# Fitting a minibinder to the surface of PaaI

A binder for this site on PaaI, a bacterial aromatic compound degradation protein, faces a mixed chemical problem. Nonpolar side chains lie beside exposed backbone and charged residues, so it must cover a greasy surface without stranding polar groups away from water.

Target sequence: MTDKDLTAFIHERMPLCATLGMRAIKLAADEVVFTLDWAPGLCTSGGMIHGGTVMALADAAGGAAAFANLPEGASGTSTIESKTNFLGAVREGTVSARAKPLHVGGSTIVIETELRNDAGKLIAKVTQTQTVLRPRT

Starting binder, 91 residues: SRDEDAAEELDFAVWRAEVQLIAGEKRKFKSGLREARRVLRRMAREYGWDEEGDEEPPLRGSPRRRQLQRLFHKLKQLFRELERAIARLNQ

Backbone model:
Amino acid sequence: MTDKDLTAFIHERMPLCATLGMRAIKLAADEVVFTLDWAPGLCTSGGMIHGGTVMALADAAGGAAAFANLPEGASGTSTIESKTNFLGAVREGTVSARAKPLHVGGSTIVIETELRNDAGKLIAKVTQTQTVLRPRT
Amino acid sequence: SRDEDAAEELDFAVWRAEVQLIAGEKRKFKSGLREARRVLRRMAREYGWDEEGDEEPPLRGSPRRRQLQRLFHKLKQLFRELERAIARLNQ
């Protein structure tokens, strides 16, 4: 599956990804990689990518990572908590979000996402906890 | 509403199966796809259309009915992908 095919897929399933211009580079059980380019509409008044944009990118990558890791019998996820540490500014170029499962259990999945600029500098780190939803029997 | 809950349940089941196919999680994909079909069959019986889930849902002008029709077509596609994968393993 090409990067364009992956990007079209995440845009269809998560319309916010299309609105913000995210691209999908990798979608695997052990790692999900989404990117987005700096654009003036995504910024603070100071020309840096807005913290909310960073959080949205991490949330999308982490959500996909959680779905890839859902145990048998699960019907979905619900986000319980997402914590972001903002470590650097982005004034140009591309931000990559690399989401990996930190814990995969029957009831909870914890995803850790590192966000980096084009130089490879860590600009944010996100930990999110998702509950595993199951059908009623 | 019941229509909203059922459509959401089916959509999540299809979404999970799609992600797991893309991620190469073949066992989870197969299990998830069968769960999605079970949900569709239950809905079909509840609403009085195709009890086996093989026929298109009728259009009734409801946005939920159109969503279900889209999901039905997606499921048929995913089942074809599953059958192709099984055929490759048997070669």
């Amino acid at each position: 599956m090409t990067d364009k095919d992956l990007t079209a897929f995440i845009h269809e399933r998560m319309p916010l990804c299309a609105t913000l211009g995210m691209r999908a580079i990798k979608l695997a059980a052990d790692e999900v990689v989404f990117t987005l380019d700096w654009a003036p509409g995504l910024c603070t008044s100071g020309g840096m990518i807005h913290g909310g944009t960073v959080m949205a990118l991490a949330d999308a990558a982490g959500g996909a990572a959680a779905f890839a890791n859902l145990p048998e019998g699960a019907s979905g996820t619900s986000t319980i908590e997402s914590k972001t540490n903002f470590l650097g500014a982005v004034r140009e170029g591309t931000v990559s979000a690399r989401a990996k499962p930190l814990h995969v259990g029957g009831s909870t999945i914890v995803i850790e996402t590192e966000l980096r600029n084009d130089a490879g500098k860590l600009i944010a780190k996100v930990t999110q906890t998702q509950t595993v939803l199951r059908p009623r029997t | 509403s019941r229509d909203e809950d059922a459509a959401e349940e089916l959509d999540f089941a299809v979404w999970r199966a799609e992600v797991q196919l893309i991620a190469g999680e073949k066992r989870k994909f197969k299990s998830g796809l069968r769960e999605a079909r079970r949900v569709l069959r239950r809905m079909a019986r509840e609403y009085g259309w195709d009890e086996e889930g093989d026929e298109e849902p009728p259009l009734r002008g409801s946005p939920r009915r159109r969503q279900l029709q889209r999901l039905f077509h997606k499921l048929k596609q995913l089942f074809r992908e599953l059958e192709r994968a099984i055929a490759r393993l048997n070669q």

All structures here are computed, and each reported effect comes from a model's assessment of the interface rather than from measurement. Every mutant is built from, and compared with, the reference: the best design so far.

## Asp11Pro + Arg16Gln

What happens with proline and glutamine in the binder's first helix?

Prediction: The modelled interaction gets weaker, with no reliable placement of the binder. In the reference, Asp11 forms a salt bridge with target Arg13, while Arg16 lies against target Leu70 and hydrogen-bonds to the Ala74 backbone. Proline removes the charge and may distort the helix, and glutamine has less reach. Either could be responsible.

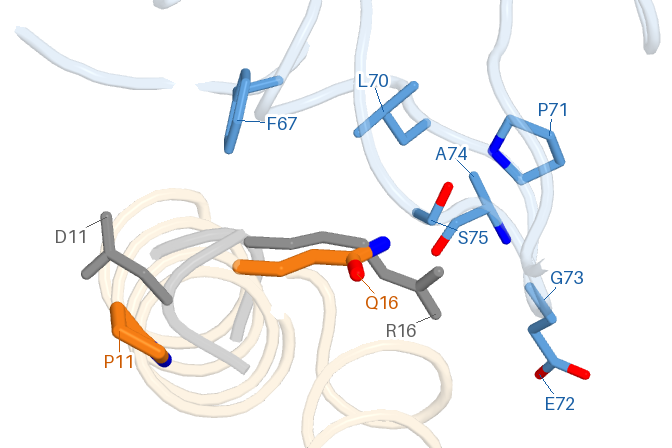
Arg16Gln and Asp11Pro, with target Phe67 and Leu70 through Ser75; old side chains are gray, new ones orange and target residues blue. Throughout, dashed lines are the polar contacts of just the one model drawn; the text counts only contacts that most of the models share.

## Val19Ile

Does one more carbon at binder position 19 matter?

Prediction: The modelled interaction is essentially unchanged. Valine touches target Phe9, Phe67 and Ala68. Isoleucine keeps both phenylalanines and trades Ala68 for Leu27 and Ala64, apparently an even exchange of nonpolar contacts. Valine stays.

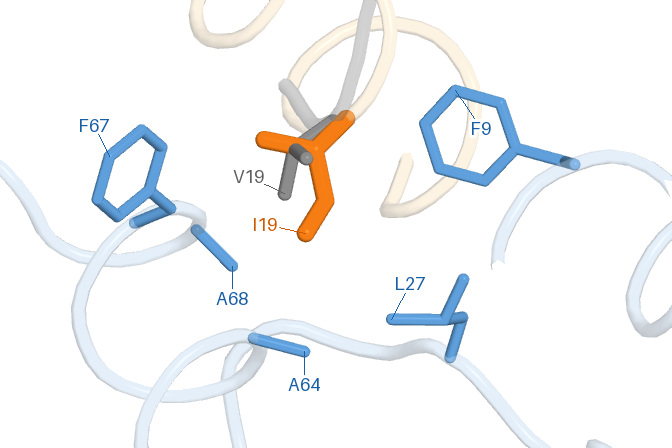
Val19Ile with target Phe9, Leu27, Ala64, Phe67 and Ala68.

## Asp11Pro + Arg16Met + Ser31Glu

How does this trio affect the complex?

Prediction: It is predicted to destabilize the complex severely, leaving the arrangement uncertain. Proline again removes the charge that pairs with target Arg13, and methionine cannot reproduce arginine's hydrogen bond to target Ala74. Binder Ser31, in the second helix, hydrogen-bonds to target Glu72, which a glutamate might repel. These effects cannot be separated.

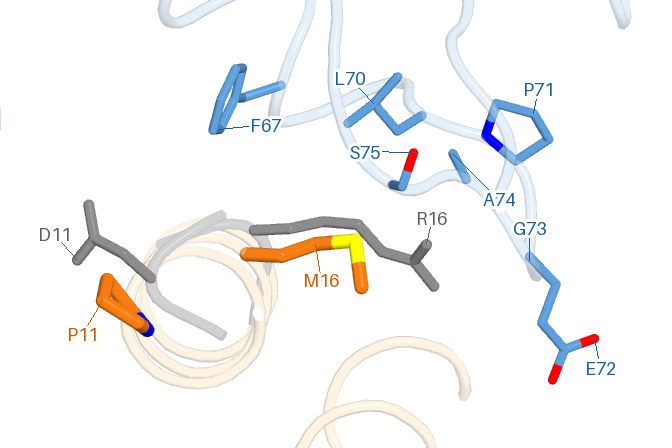
Arg16Met and Asp11Pro, with target Phe67 and Leu70 through Ser75.

## Ala23Tyr

What does an aromatic ring do near the end of the first helix?

Prediction: This replacement is predicted to impair binding greatly, and no dependable pose emerges. The binder's small Ala23 sits against target Leu27 and Ala28. Tyrosine's long, rigid ring probably does not fit that space.

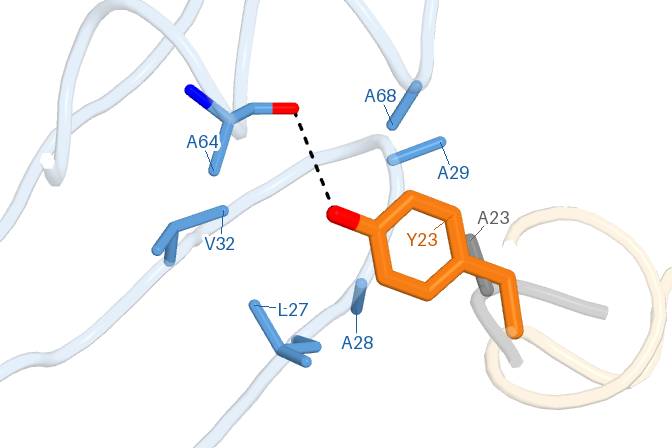
Ala23Tyr with target Leu27, Ala28, Ala29 and Ala68.

## Val14Ile + Glu25Ile + Lys74Asn

What follows from three replacements at the interface's margins?

Prediction: The modelled interaction gets much weaker, and the binder's position is unresolved. Originally, Val14 only grazes target Arg13, the loop residue Glu25 rests on target Ala29, and Lys74 in the third helix brushes target Glu12. Such light contacts do not explain so large a loss.

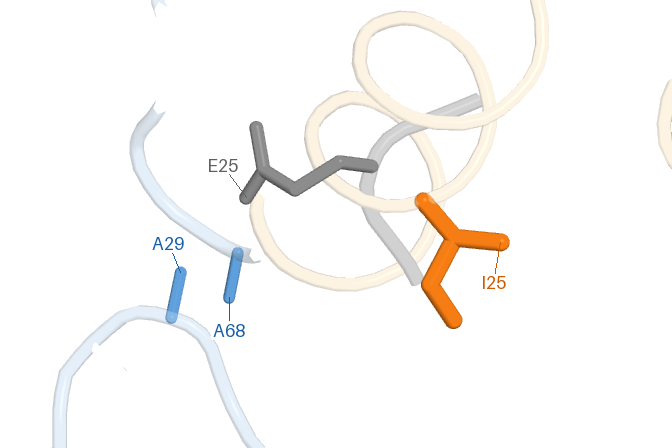
Glu25Ile, with the mutant laid onto the earlier design's pose, near target Ala29 and Ala68.

## Trp15Ala + Glu25Asn

How does the binder fare without this tryptophan and the loop's glutamate?

Prediction: The pair is predicted to destabilize the complex, with no trustworthy pose. Binder Trp15 covers target Phe9, Arg13, Met14 and Phe67, a span alanine cannot match. Asparagine also changes the loop beside target Ala29, so the loss cannot be assigned to position 15.

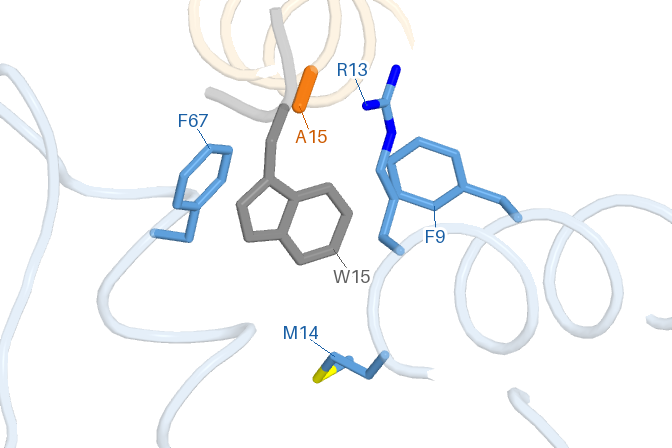
Trp15Ala with target Phe9, Arg13, Met14 and Phe67.

## Gln20Leu + Ser31Lys

What is the effect of exchanging two neutral polar side chains?

Prediction: Modelled binding weakens, and the docking becomes uncertain. Binder Gln20 touches target Ala68 and hydrogen-bonds to the backbone of Phe67 and Leu70, bonds that leucine's side chain cannot make. Lysine could in principle pair with target Glu72, Ser31's partner, but the mutant shows no net benefit.

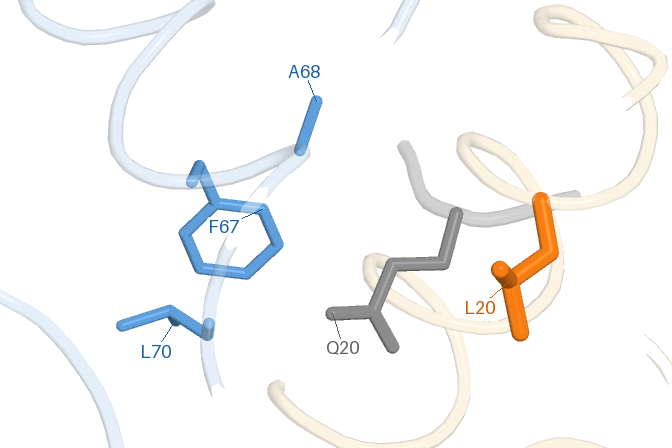
Gln20Leu with target Phe67, Ala68 and Leu70.

## Phe12Leu + Gln20Asn

What do two smaller relatives of the original residues do?

Prediction: They are predicted to impair binding, and the model cannot place the binder with confidence. Binder Phe12 rests on target Phe67 and Ser75, and leucine offers less flat surface. Asparagine keeps Gln20's amide but may be too short to reach the target backbone.

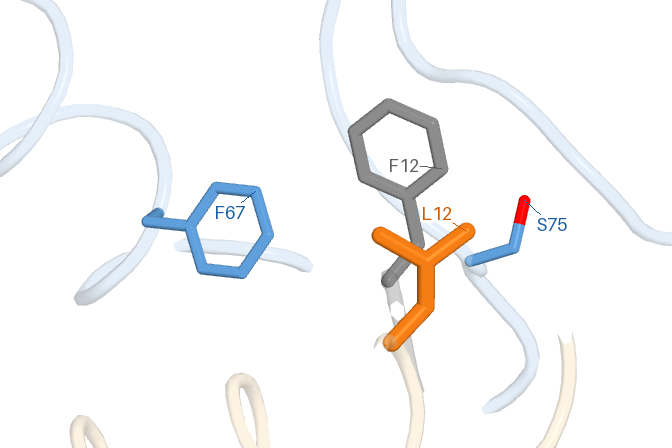
Phe12Leu with target Phe67 and Ser75.

## Arg16Tyr

How does tyrosine compare with arginine at binder position 16?

Prediction: The modelled interaction gets much stronger. Arginine contacts target Leu70 and bonds to the Ala74 backbone. Tyrosine packs against both Phe67 and Leu70 and hydrogen-bonds to the backbone of Leu70 and Glu72. Its ring and hydroxyl appear to suit a spot where nonpolar surface meets exposed backbone. The gain comes even though binder Gln20 and Lys28 lose their bonds to the backbone of target Phe67 and Asn69, respectively. This mutant becomes the reference.

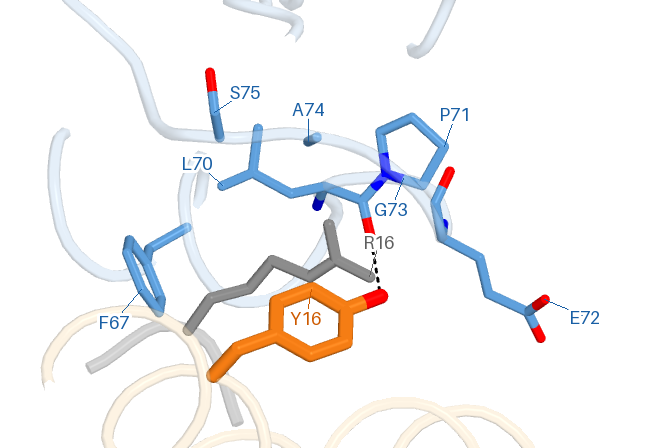
Arg16Tyr with target Phe67 and Leu70 through Ser75.

## Trp15Ala

What does alanine alone do at position 15, now that Tyr16 is present?

Prediction: Computed binding holds about level. Here tryptophan touches target Arg13 and Phe67. Alanine retains only Phe67, and binder Glu18 loses its salt bridge to Arg13. Neither the large ring nor that bridge seems essential in this setting, but the reference keeps Trp15.

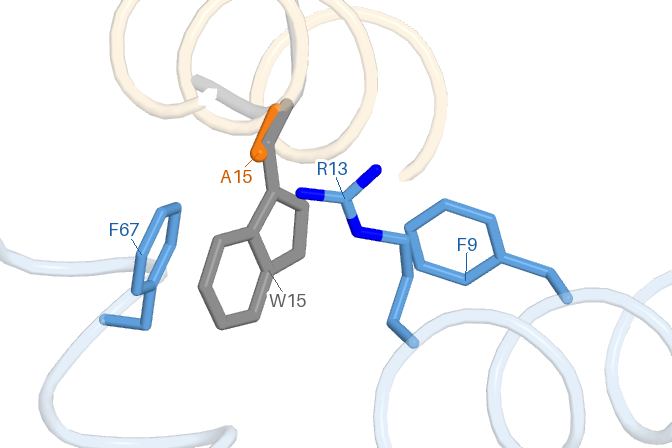
Trp15Ala with target Phe9, Arg13 and Phe67.

## Asp11Phe + Gln20Glu + Ile22Met

What results from moving a negative charge along the first helix and adding methionine?

Prediction: The combination is predicted to destabilize the complex markedly, and no credible pose remains. Phenylalanine cannot keep Asp11's salt bridge to target Arg13. Glutamate brings a charge near the target's backbone carbonyls, where Gln20 now makes only light contact. Flexible methionine replaces Ile22 against target Met1, Leu6, Phe9 and Leu27. Any of these may contribute.

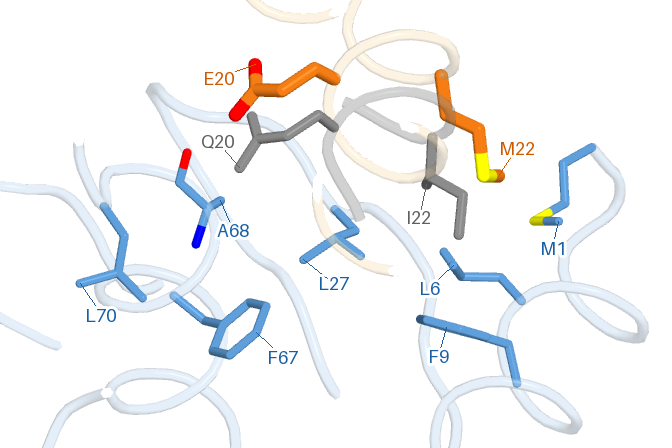
Ile22Met and Gln20Glu, with the mutant laid onto the earlier design's pose, near target Met1, Phe9, Leu27 and Phe67.

## Gln20Leu + Ile22Trp

How does the site respond to more hydrophobic bulk?

Prediction: The modelled interaction gets weaker. Trp22 keeps isoleucine's partners and adds target Lys4 and Asp5, while Leu20 merely skims target Ala68. Binder Tyr16 loses its bond to the target's Glu72 backbone. The added contacts are with charged residues, which may offer a large ring little reward, though leucine could equally be the cause.

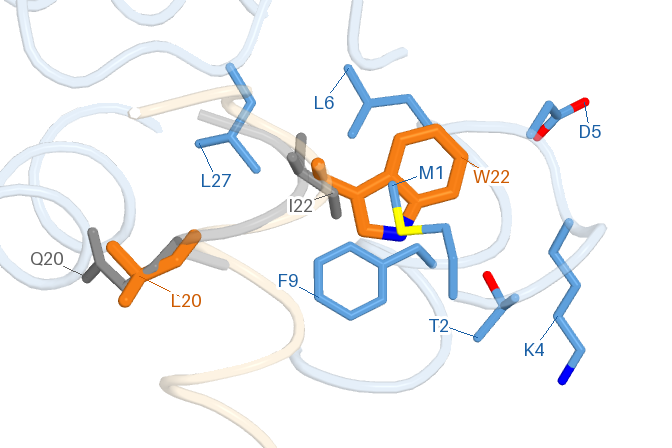
Ile22Trp and Gln20Leu, with target Met1, Lys4, Asp5, Leu6, Phe9 and Leu27.

## Asp11Glu + Val19Leu + Leu71Ile

What comes of three conservative replacements?

Prediction: Together they are predicted to impair binding. Glu11 still pairs with target Arg13, and Leu19 keeps valine's partners, while Ile71 in the third helix gives up a faint Arg13 contact. Elsewhere, binder Trp15 gains target Phe9, but Tyr16 loses its bond to target Glu72, Glu18 its bridge to Arg13, and Ile22 its contact with Leu6. This suggests a subtle shift of the helix.

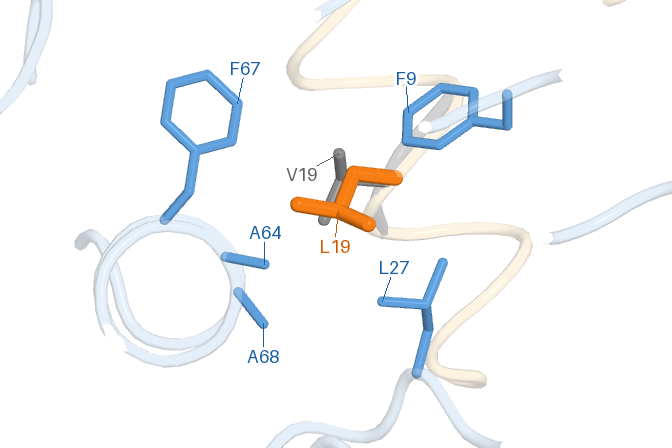
Val19Leu with target Phe9, Leu27, Ala64, Phe67 and Ala68.

## Ala23Ile

What does a branched side chain do at binder position 23?

Prediction: The modelled complex is about as stable as before. Alanine touches only target Ala28 in this reference, whereas isoleucine also reaches Leu27, Ala29 and Ala68. Binder Tyr16 loses its bond to target Glu72, perhaps offsetting the extra packing. There seems to be room for a compact aliphatic group, although tyrosine fared badly in the starting design. The reference is unchanged.

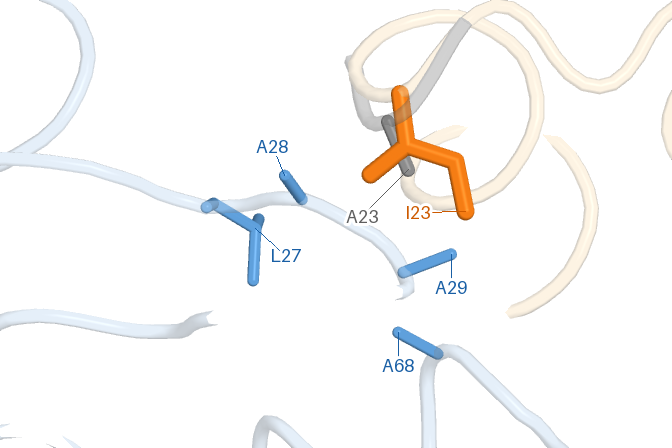
Ala23Ile with target Leu27, Ala28, Ala29 and Ala68.

## Glu18Gln + Ala23Ile + Ile86Leu

What happens when that isoleucine comes with two other replacements?

Prediction: The set is predicted to improve binding. Gln18 stays against target Phe9 and replaces the salt bridge to Arg13 with a hydrogen bond. Ile23 makes the same broad contacts as before, and binder Ile22 loses target Leu6. Position 86, in the third helix, has no lasting target contact with either residue.

A neutral amide may sit more comfortably than a charge beside Phe9. Since Ala23Ile alone changes little, at least one companion probably matters, but neither is isolated. All three enter the reference.

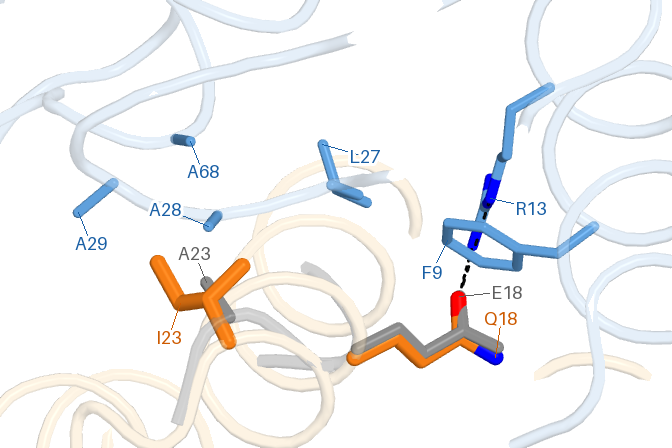
Ala23Ile and Glu18Gln, with target Phe9, Arg13, Leu27, Ala28, Ala29 and Ala68.

## Glu25Asp + Lys28Gln + Lys74Arg

How do these polar exchanges beyond the first helix fare?

Prediction: The modelled interaction weakens. Asp25 loses a slight contact with target Ala29. Binder Lys28 hydrogen-bonds to the target's Leu70 backbone, whereas glutamine only brushes Leu70 and Glu72. Arg74 preserves the salt bridge that Lys74 now makes with target Glu12. Binder Tyr16 and Gln20 also lose backbone bonds to target Leu70 and Ala68, and Ile23 loses Ala29. A loosened grip on this stretch of backbone plausibly explains the decline.

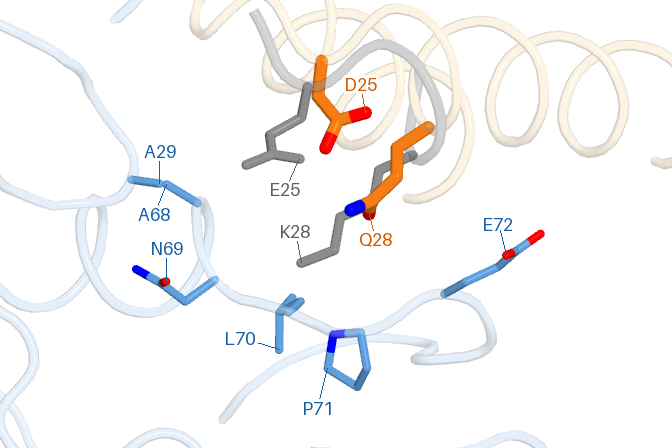
Lys28Gln and Glu25Asp, with target Ala29 and Ala68 through Glu72.

## Phe12Trp + Ile22Val + Lys74Asn

What follows from a larger ring and two shorter side chains?

Prediction: The replacements are predicted to destabilize the complex. Binder Phe12 touches target Phe67, Leu70, Ala74, Ser75 and Gly76, but tryptophan, despite its size, misses Leu70 and Ala74. Val22 keeps target Met1 and Phe9 and adds Leu27. Asn74 drops the salt bridge to target Glu12, and binder Gln20 loses its bond to Ala68. Poorer ring fit and the missing charge pair are both plausible causes.

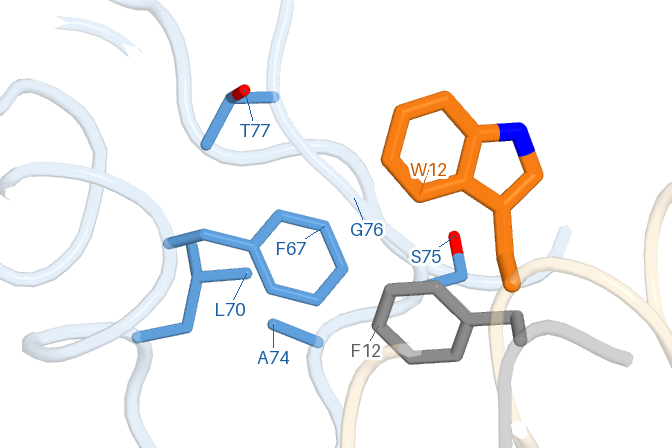
Phe12Trp with target Phe67, Leu70, Ala74, Ser75 and Gly76.

## Trp15Ala + Tyr47Phe

What happens when alanine at 15 is paired with a replacement in the second helix?

Prediction: The modelled interaction gets stronger. Ala15 touches target Arg13 and Phe67, just as tryptophan does, and neither residue at binder position 47 makes sustained target contact. The contacts do not explain the gain. Trp15Ala alone was neutral in an earlier reference, so neither replacement can take sole credit. Both are kept.

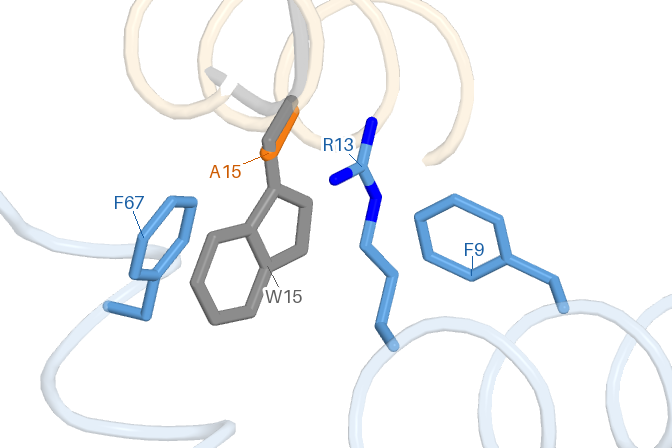
Trp15Ala with target Phe9, Arg13 and Phe67.

## The resulting design

The best design overall carries Trp15Ala + Arg16Tyr + Glu18Gln + Ala23Ile + Tyr47Phe + Ile86Leu. Its interface is modelled with confidence, and it is predicted to bind far better than the start.

Final sequence: SRDEDAAEELDFAVAYAQVQLIIGEKRKFKSGLREARRVLRRMAREFGWDEEGDEEPPLRGSPRRRQLQRLFHKLKQLFRELERALARLNQ

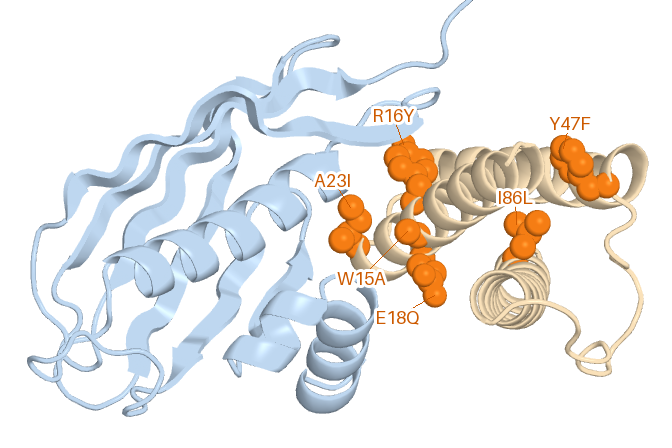
The whole final complex, with the target pale blue, the binder pale orange and side chains that differ from the start as orange spheres.

## What this target wants

The predictions favor a helix that covers the target's Phe9 and Phe67 while bonding to nearby backbone. The clearest preference is tyrosine at binder position 16, which finally packs on target Phe67 and Leu70 and hydrogen-bonds to the backbone from Leu70 to Glu72. Binder Phe12 supplies a neighboring flat ring. Medium aliphatic residues suit the rest of the patch: valine or isoleucine at 19, and isoleucine at 22 and 23, facing target Phe9, Leu27 and their neighbors. Alanine suffices at 15 once Tyr16 is present.

Around this core, the favored design uses polar partners, though their individual contributions are untested. Binder Asp11 and Gln18 engage target Arg13, Gln20 and Lys28 bond to the backbone of target Ala68 and Leu70, and Arg27 and Lys74 pair with target Glu72 and Glu12, respectively.

The predictions argue most directly against tyrosine at 23. With less certainty, since these changes come in combinations, they discourage proline in the first helix, tryptophan at 12 or 22, replacing Gln20, and removing the charge at 11, 28 or 74.